# Reshaping a minibinder for a putative restriction endonuclease domain

A tryptophan marks the strand where this bacterial target, a putative restriction endonuclease domain-containing protein, pairs its backbone with an 81-residue minibinder. Beside it lies an arginine-rich helix, and the binder's tail reaches a further strand. All structures and effects described here are computed, not measured.

Target sequence: MSDSLVLPAPGMATYADVEALPERYVGELIDGTLYAQARPASPHARAASQIGGHLLVAFDGPGGVEGGPPGGWWILDEPELHFGADVLVPDIAGWRRDRMPRLAAKPWFSEAPDWLCEVASPATCRLDRGLKLGRYHKAGVGHVWLVEPLSRRIEVFRRSDEGWVLVAHHFDDDVVGIEPFERLPLTLADLWLDLEPVQEA

Starting binder: MKKKFKFKGKEYEIEVDGDLISFSGDADIVTDKPKEFAEEFKKIFEKEEGIKVEPVIIYDKKEDQFYFILYNKDKPNRIKE

Here is the predicted structure of the unmutated complex.
């Protein structure tokens, strides 16, 4: 039962506590407070896989080949980000290769992504929109996508000195190039599940 | 849940949704100094409400409005199912 999970008192957790979580949880550490979330259901997994797959094919390569993909990025699934003692795990993150020429073999990254994506559920969206968005800004992340698969929605945030600029919403079956990846039109209909309503007994 | 909060002689309607507290304001309220506005609001809010919050500033470009989100740091919902 998830009710039996006992976390250190707020402000008292460390990375060792993140590593000690049961495997069914993803742990994040912010100001010494450990946050644990259960593994996602299929709407989240579908959206994350589709976004990551499309971006990886188009952008995770050297680029510069005529007629080939744009490239120029590293695109990673669930990278563990360490900003000081804070530990955050976005669903997907990207670094421009001209800012990070090598992708070193290491268990986490301290370099702020140029872009990241959080695929949220009703259970996780408040932490994503609140505390995590603030910490990504402090770390210097350039863009954030907040994706809500049950609402079939993407919010696009661009960093400014003051905070975040919400530059766009995208919905449902839009076909659109989304900053910073404008060169790849995404067909948003591919991101969502086409679930029939559950028949009630 | 919505409630009213007075700050520097003006009333703001704030929305409370679990550990997330938010409100919006026209750009002309905070046009030049949104960081200073947010920090002053946080200071007074924490004193009057007795909780600690962390502000996030969002500028909605299409509607030309600021949204201020005050994440409640005292009673975070730490286990997400």
């Amino acid at each position: 039962m998830s009710d039996s999970l006992v976390l250190p008192a707020p402000g008292m957790a460390t990375y060792a506590d993140v590593e000690a979580l049961p495997e069914r949880y993803v742990g994040e550490l912010i100001d010494g407070t450990l946050y644990a979330q259960a593994r996602p259901a299929s709407p989240h997994a579908r959206a994350a896989s589709q976004i990551g797959g499309h971006l990886l094919v188009a952008f995770d390569g050297p680029g510069g080949v005529e007629g080939g993909p744009p490239g120029g990025w590293w695109i990673l699934d669930e990278p563990e980000l360490h900003f000081g003692a804070d530990v955050l795990v976005p669903d997907i993150a990207g670094w421009r290769r001209d800012r990070m020429p090598r992708l070193a073999a290491k268990p986490w990254f301290s370099e702020a992504p140029d872009w990241l994506c959080e695929v949220a559920s009703p259970a996780t969206c408040r932490l994503d929109r609140g505390l995590k968005l603030g910490r990504y800004h402090k770390a210097g992340v350039g863009h954030v996508w907040l994706v809500e698969p049950l609402s079939r929605r993407i919010e696009v945030f661009r960093r400014s000195d003051e905070g975040w600029v919400l530059v766009a919403h995208h919905f449902d079956d839009d076909v659109v190039g989304i900053e910073p990846f404008e060169r790849l039109p995404l067909t948003l209909a591919d991101l969502w599940l086409d679930l029939e309503p559950v028949q009630e007994a | 849940m919505k409630k009213k909060f007075k700050f520097k002689g003006k009333e703001y309607e704030i929305e409370v949704d679990g550990d997330l507290i938010s409100f919006s304001g026209d750009a002309d309220i905070v046009t030049d100094k949104p960081k200073e506005f947010a920090e002053e609001f946080k200071k007074i809010f924490e004193k009057e409400e007795g909780i600690k919050v962390e502000p996030v500033i969002i500028y909605d470009k299409k509607e030309d409005q600021f949204y201020f989100i005050l994440y409640n740091k005292d009673k975070p919902n730490r286990i997400k199912e």

Each design makes replacements in the baseline, the best binder so far.

## 1. Positions 54, 76 and 78

Applied to the starting binder, proline in place of Glu54, phenylalanine in place of Pro76 and lysine in place of Arg78 strongly disfavor predicted binding. No reliable pose emerges, so the cause is uncertain. Proline may distort the strand, and it cannot reproduce Glu54's salt bridge with target Arg135.

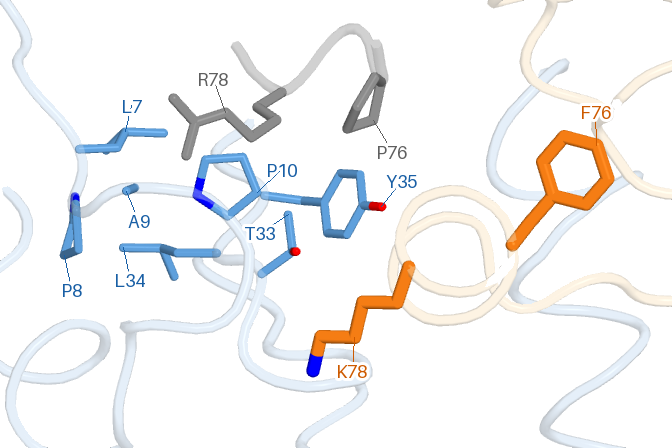
Lys78 and Phe76, overlaid on the earlier pose near target Pro10 and Tyr35, with old side chains gray, new ones orange and target residues blue. In every panel, a dashed line is a polar contact in that particular model; a bond that most other predictions lack is treated as absent in the text.

## 2. Positions 57, 80 and 81

With leucine in place of Ile57, glutamate in place of Lys80 and arginine in place of Glu81, the binder's hold is expected to loosen greatly. Positions 57 and 80 keep their backbone hydrogen bonds, but position 81 loses its bond to target Tyr25. Farther away, binder Asp17 loses its salt bridge with target Arg126. No single replacement can be blamed.

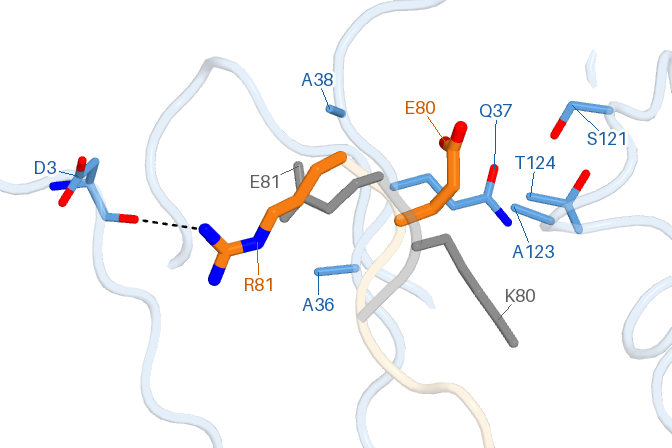
Glu80 and Arg81 near target Gln37, Ala38 and Thr124.

## 3. Position 80

Arginine in place of Lys80 probably makes no real difference to predicted affinity. This tail residue remains long and positive, keeps its backbone bonds to target Ala36 and Ala38, and adds contact with target Ala123. The baseline stands.

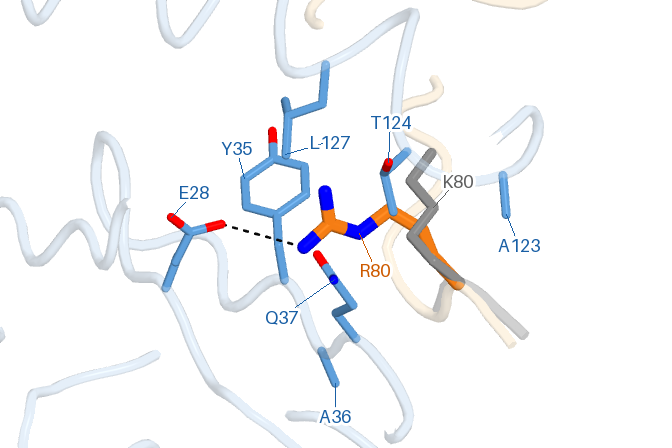
Arg80 beside target Gln37, Ala123 and Thr124.

## 4. Positions 17, 56 and 59

Asparagine in place of Asp17, lysine in place of Val56 and histidine in place of Tyr59 strongly disfavor modelled binding. The binder finds no dependable pose. Plausibly, neutralizing Asp17 weakens the attraction to target Arg126, while lysine puts a charge where valine lay against target Gly130 and Leu133.

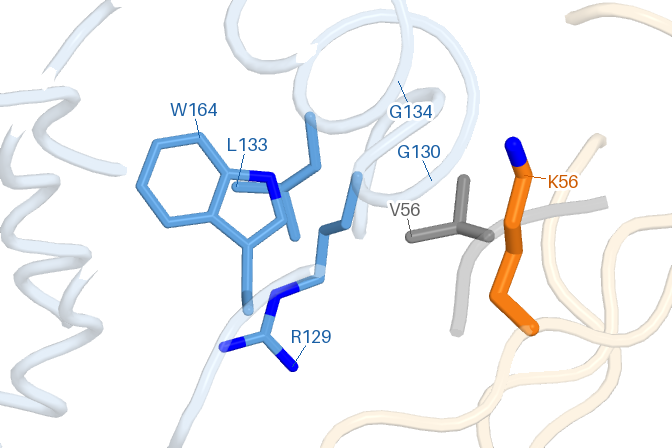
Lys56 with target Gly130, Leu133 and Trp164.

## 5. Positions 54, 56 and 59

Given alanine in place of Glu54, asparagine in place of Val56 and leucine in place of Tyr59, the predicted hold loosens. Alanine gives up the salt bridge with target Arg135. Asn56 trades nonpolar packing for a hydrogen bond to the backbone of target Arg129. Leu59 preserves the strand pairing, although binder Lys61 loses its backbone bond to target Leu166. Any of these losses could contribute.

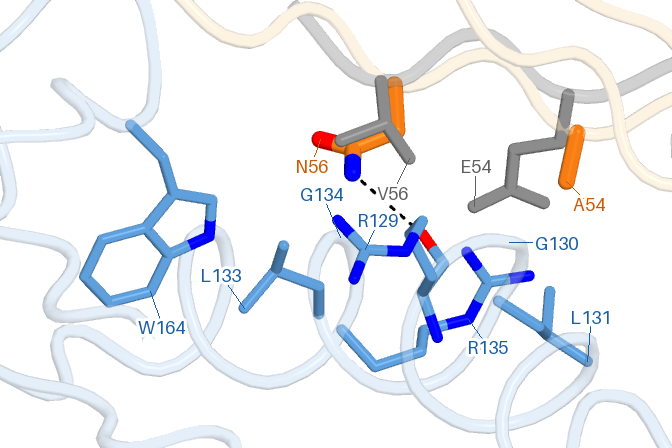
Ala54 and Asn56 near target Arg129, Leu133 and Arg135.

## 6. Position 80

Leucine in place of Lys80 is a predicted gain in affinity. The backbone bonds persist, and the side chain rests on target Ala123 and Thr124, leaving Gln37. Arginine also reached Ala123 without benefit, so the likelier explanation is that a compact, uncharged side chain suits this surface. Leu80 enters the baseline.

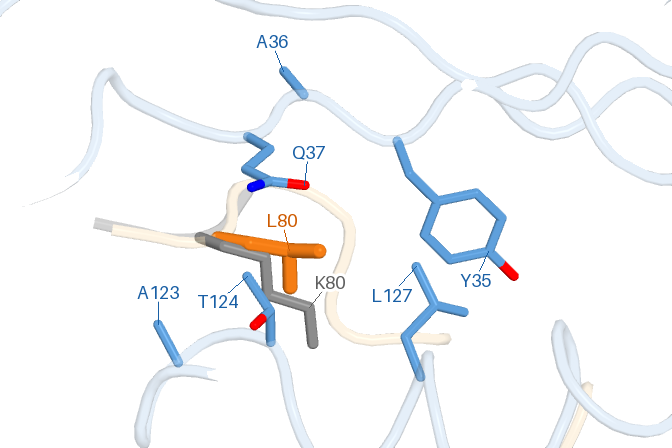
Leu80 beside target Ala123, Thr124 and Leu127.

## 7. Positions 57 and 71

Applied to the new baseline, valine in place of Ile57 and histidine in place of Tyr71 are neutral for predicted binding. Val57 retains the backbone bond to target Trp164. Histidine covers target Leu127, Gly130 and Leu131 as tyrosine did, adding a hydrogen bond to the Leu131 backbone. Either ring appears adequate, and the baseline is unchanged.

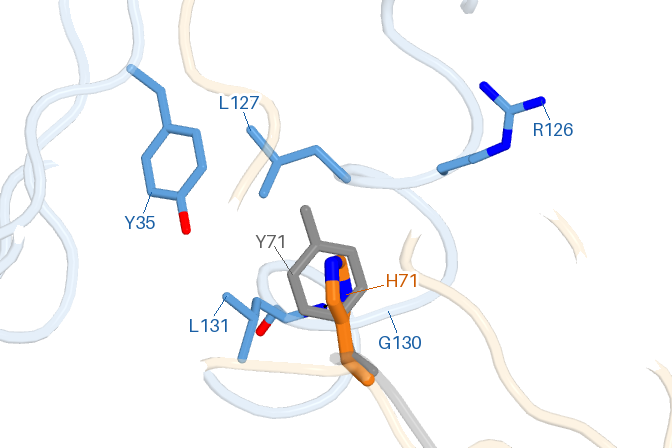
His71 against target Leu127, Gly130 and Leu131.

## 8. Positions 71 and 76

With isoleucine in place of Tyr71 and methionine in place of Pro76, the hold is expected to loosen. Ile71 no longer reaches target Leu127, while Met76 leaves target Tyr35 for Arg126, Leu127 and Leu131. The new contacts apparently fail to make up for losing a flat ring, a loop-stiffening proline, or both.

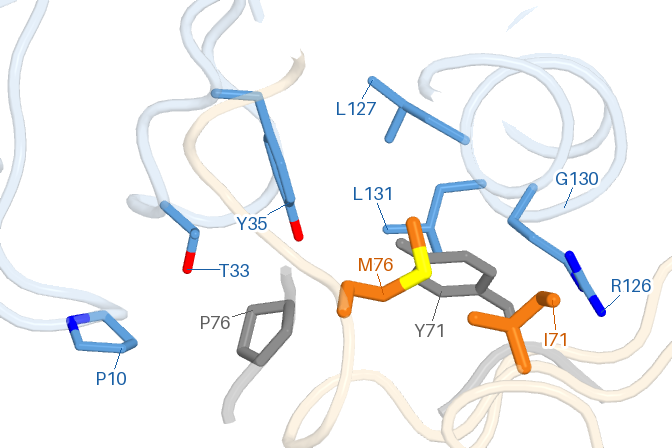
Ile71 and Met76 with target Tyr35, Leu127 and Leu131.

## 9. Positions 69 and 78

Asparagine in place of Ile69 and glutamine in place of Arg78 probably bring a gain in computed affinity. Asn69 exchanges packing on target Arg129 for a hydrogen bond to its backbone. Gln78 gives up contact with target Leu7 and Tyr35, but bonds to the backbone of Leu34 as well as Pro8. Neutral amides seem well matched to these backbone groups, though their contributions cannot be separated. Both are carried forward.

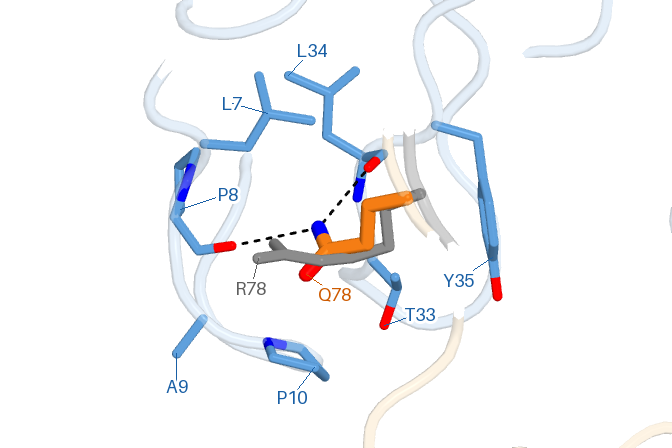
Gln78 among target Pro8, Pro10, Thr33 and Leu34.

## 10. Positions 54, 57 and 78

Methionine in place of Glu54, asparagine in place of Ile57 and tyrosine in place of Gln78 strongly disfavor predicted binding. Met54 still touches target Leu131 but cannot form the Arg135 salt bridge. Tyr78 only grazes the target, forfeiting glutamine's hydrogen bonds. These losses probably outweigh a new bond from Asn57 to the backbone of target Glu162.

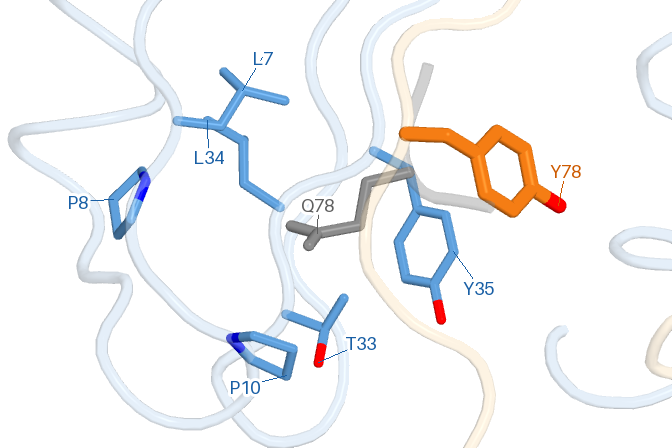
Tyr78 near target Leu7, Pro8 and Leu34.

## 11. Positions 19, 54 and 67

Provided glutamate stands in place of Asp19, aspartate in place of Glu54 and glutamate in place of Tyr67, the hold is expected to tighten. The longer Glu19 forms a salt bridge with target Arg126, which aspartate scarcely reached. Glu67 pairs with target Arg129, where tyrosine had no stable contact, and Asp54 keeps the bridge to target Arg135. Better charge matching along the helix is the likely reason. All three join the baseline.

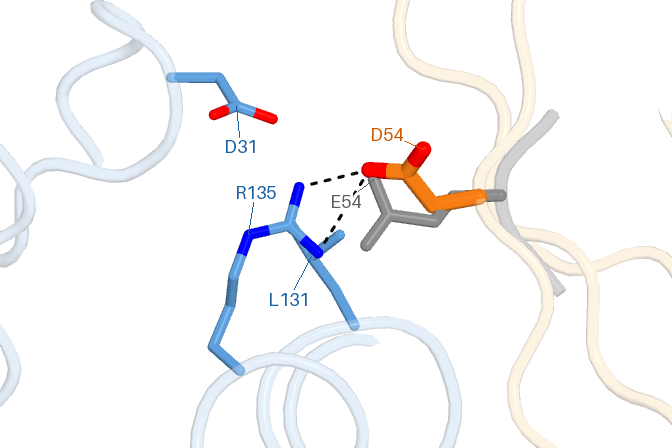
Asp54 with target Asp31, Leu131 and Arg135.

## 12. Positions 19 and 20

Tryptophan in place of Glu19 and isoleucine in place of Leu20 mean a large predicted loss in affinity. Both still lie against target Arg126, but the salt bridge from position 19 disappears, and binder Val56 slips off target Leu133. Bulk seems a poor substitute for charge here, although the branched Ile20 may share the responsibility.

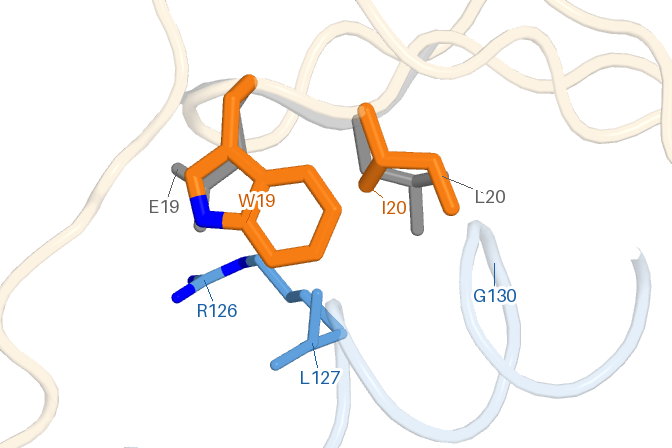
Trp19 and Ile20 beside target Arg126.

## 13. Positions 57 and 81

Valine in place of Ile57 and arginine in place of Glu81 leave modelled binding about the same, so neither is retained. The backbone bond to target Trp164 survives, while the terminal residue loses its hydrogen bond to target Tyr25. That bond appears dispensable, which suggests that Arg81 alone does not explain design 2, although the baseline has since changed.

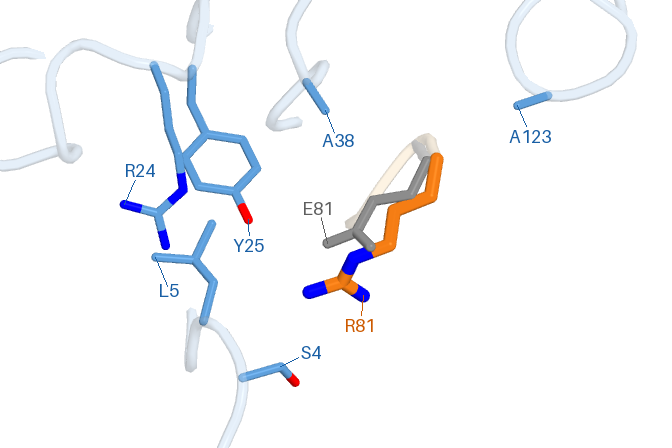
Arg81 near target Leu5, Tyr25 and Ala123.

## 14. Positions 19 and 58

With glycine in place of Glu19 and valine in place of Ile58, the predicted hold loosens. Glycine abandons target Arg126. The shorter Val58 keeps target Phe157 but loses Arg129 and Leu133, and binder Val56 also leaves Leu133. The cost may come from the missing charge, the thinner hydrophobic packing, or both.

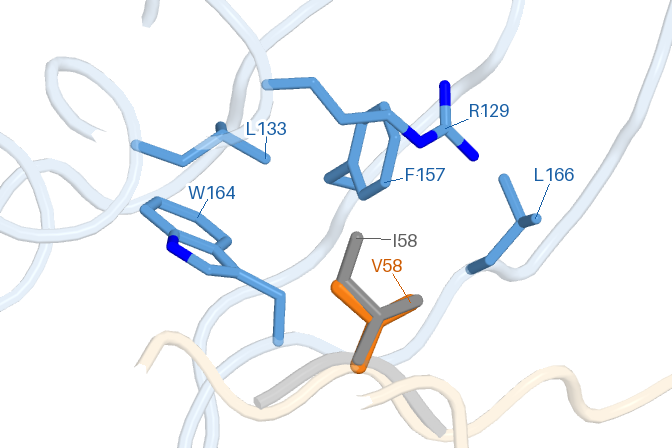
Val58 with target Arg129, Leu133 and Phe157.

## 15. Positions 34, 79 and 80

Leucine in place of Pro34, methionine in place of Ile79 and methionine in place of Leu80 bring a large loss in computed affinity. Leu34, in the binder's helix, largely loses contact with target Glu162. Yet both methionines spread farther, Met79 to target Tyr25 and Ala36, and Met80 to target Tyr35, Ala123 and Leu127. The contacts do not readily explain so large a decline.

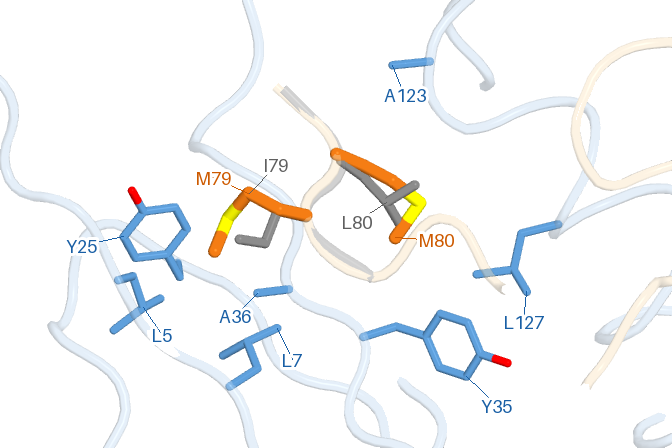
Met79 and Met80 among target Leu5, Leu7, Tyr35 and Leu127.

## 16. Positions 17 and 57

Applied to the baseline, glutamate in place of Asp17 and valine in place of Ile57 are predicted to be binding-neutral. Position 17 swaps its salt bridge with target Arg126 for a hydrogen bond through its own backbone, perhaps tolerably because binder Glu19 also serves that arginine. Val57 again preserves the strand pairing. Neither is kept.

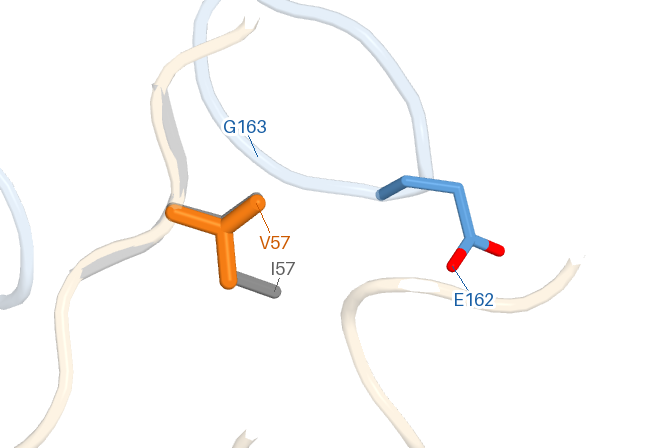
Val57 beside target Glu162 and Gly163.

## The resulting binder

Design 11 is the best overall, with a confidently modelled interface and far better predicted binding than the start. It carries Glu19, Asp54, Glu67, Asn69, Gln78 and Leu80, although Asn69 no longer makes a steady target contact.

Final binder: MKKKFKFKGKEYEIEVDGELISFSGDADIVTDKPKEFAEEFKKIFEKEEGIKVDPVIIYDKKEDQFEFNLYNKDKPNQILE

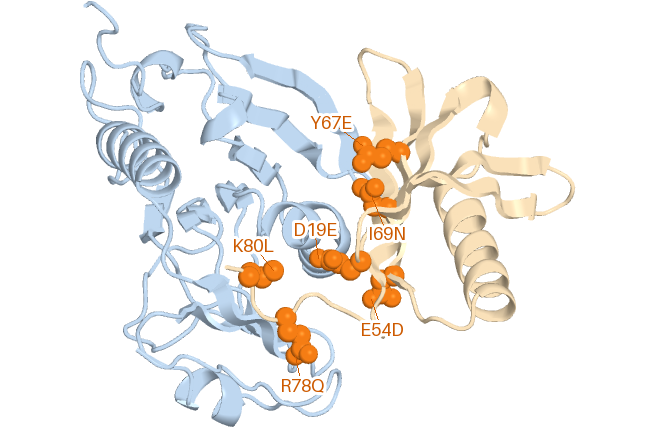
The final complex, with the target pale blue, the binder pale orange and side chains that differ from the start as orange spheres.

## What the target wants

The predictions favor acidic partners for the target's helical arginines: binder positions 17 and 19 for Arg126, 67 for Arg129, and 54 for Arg135. They also favor hydrophobic packing, with binder Val56 and Ile58 against target Leu133, and a ring at position 71 over target Leu127 and Leu131.

Backbone pairing anchors the rest. Binder residues 57, 59 and 61 pair with target Trp164 and Leu166, and position 57 accepts isoleucine or valine. The tail pairs with target Ala36 and Ala38, and fares best with hydrogen-bonding glutamine at 78, isoleucine at 79 and leucine at 80. Position 81 appears permissive.

The predictions discourage removing the acids at 17, 19 or 54, making position 56 polar, shortening Ile58, displacing Pro34 or Pro76, and placing tyrosine at 78. These warnings all come from combined replacements, so each is tentative on its own.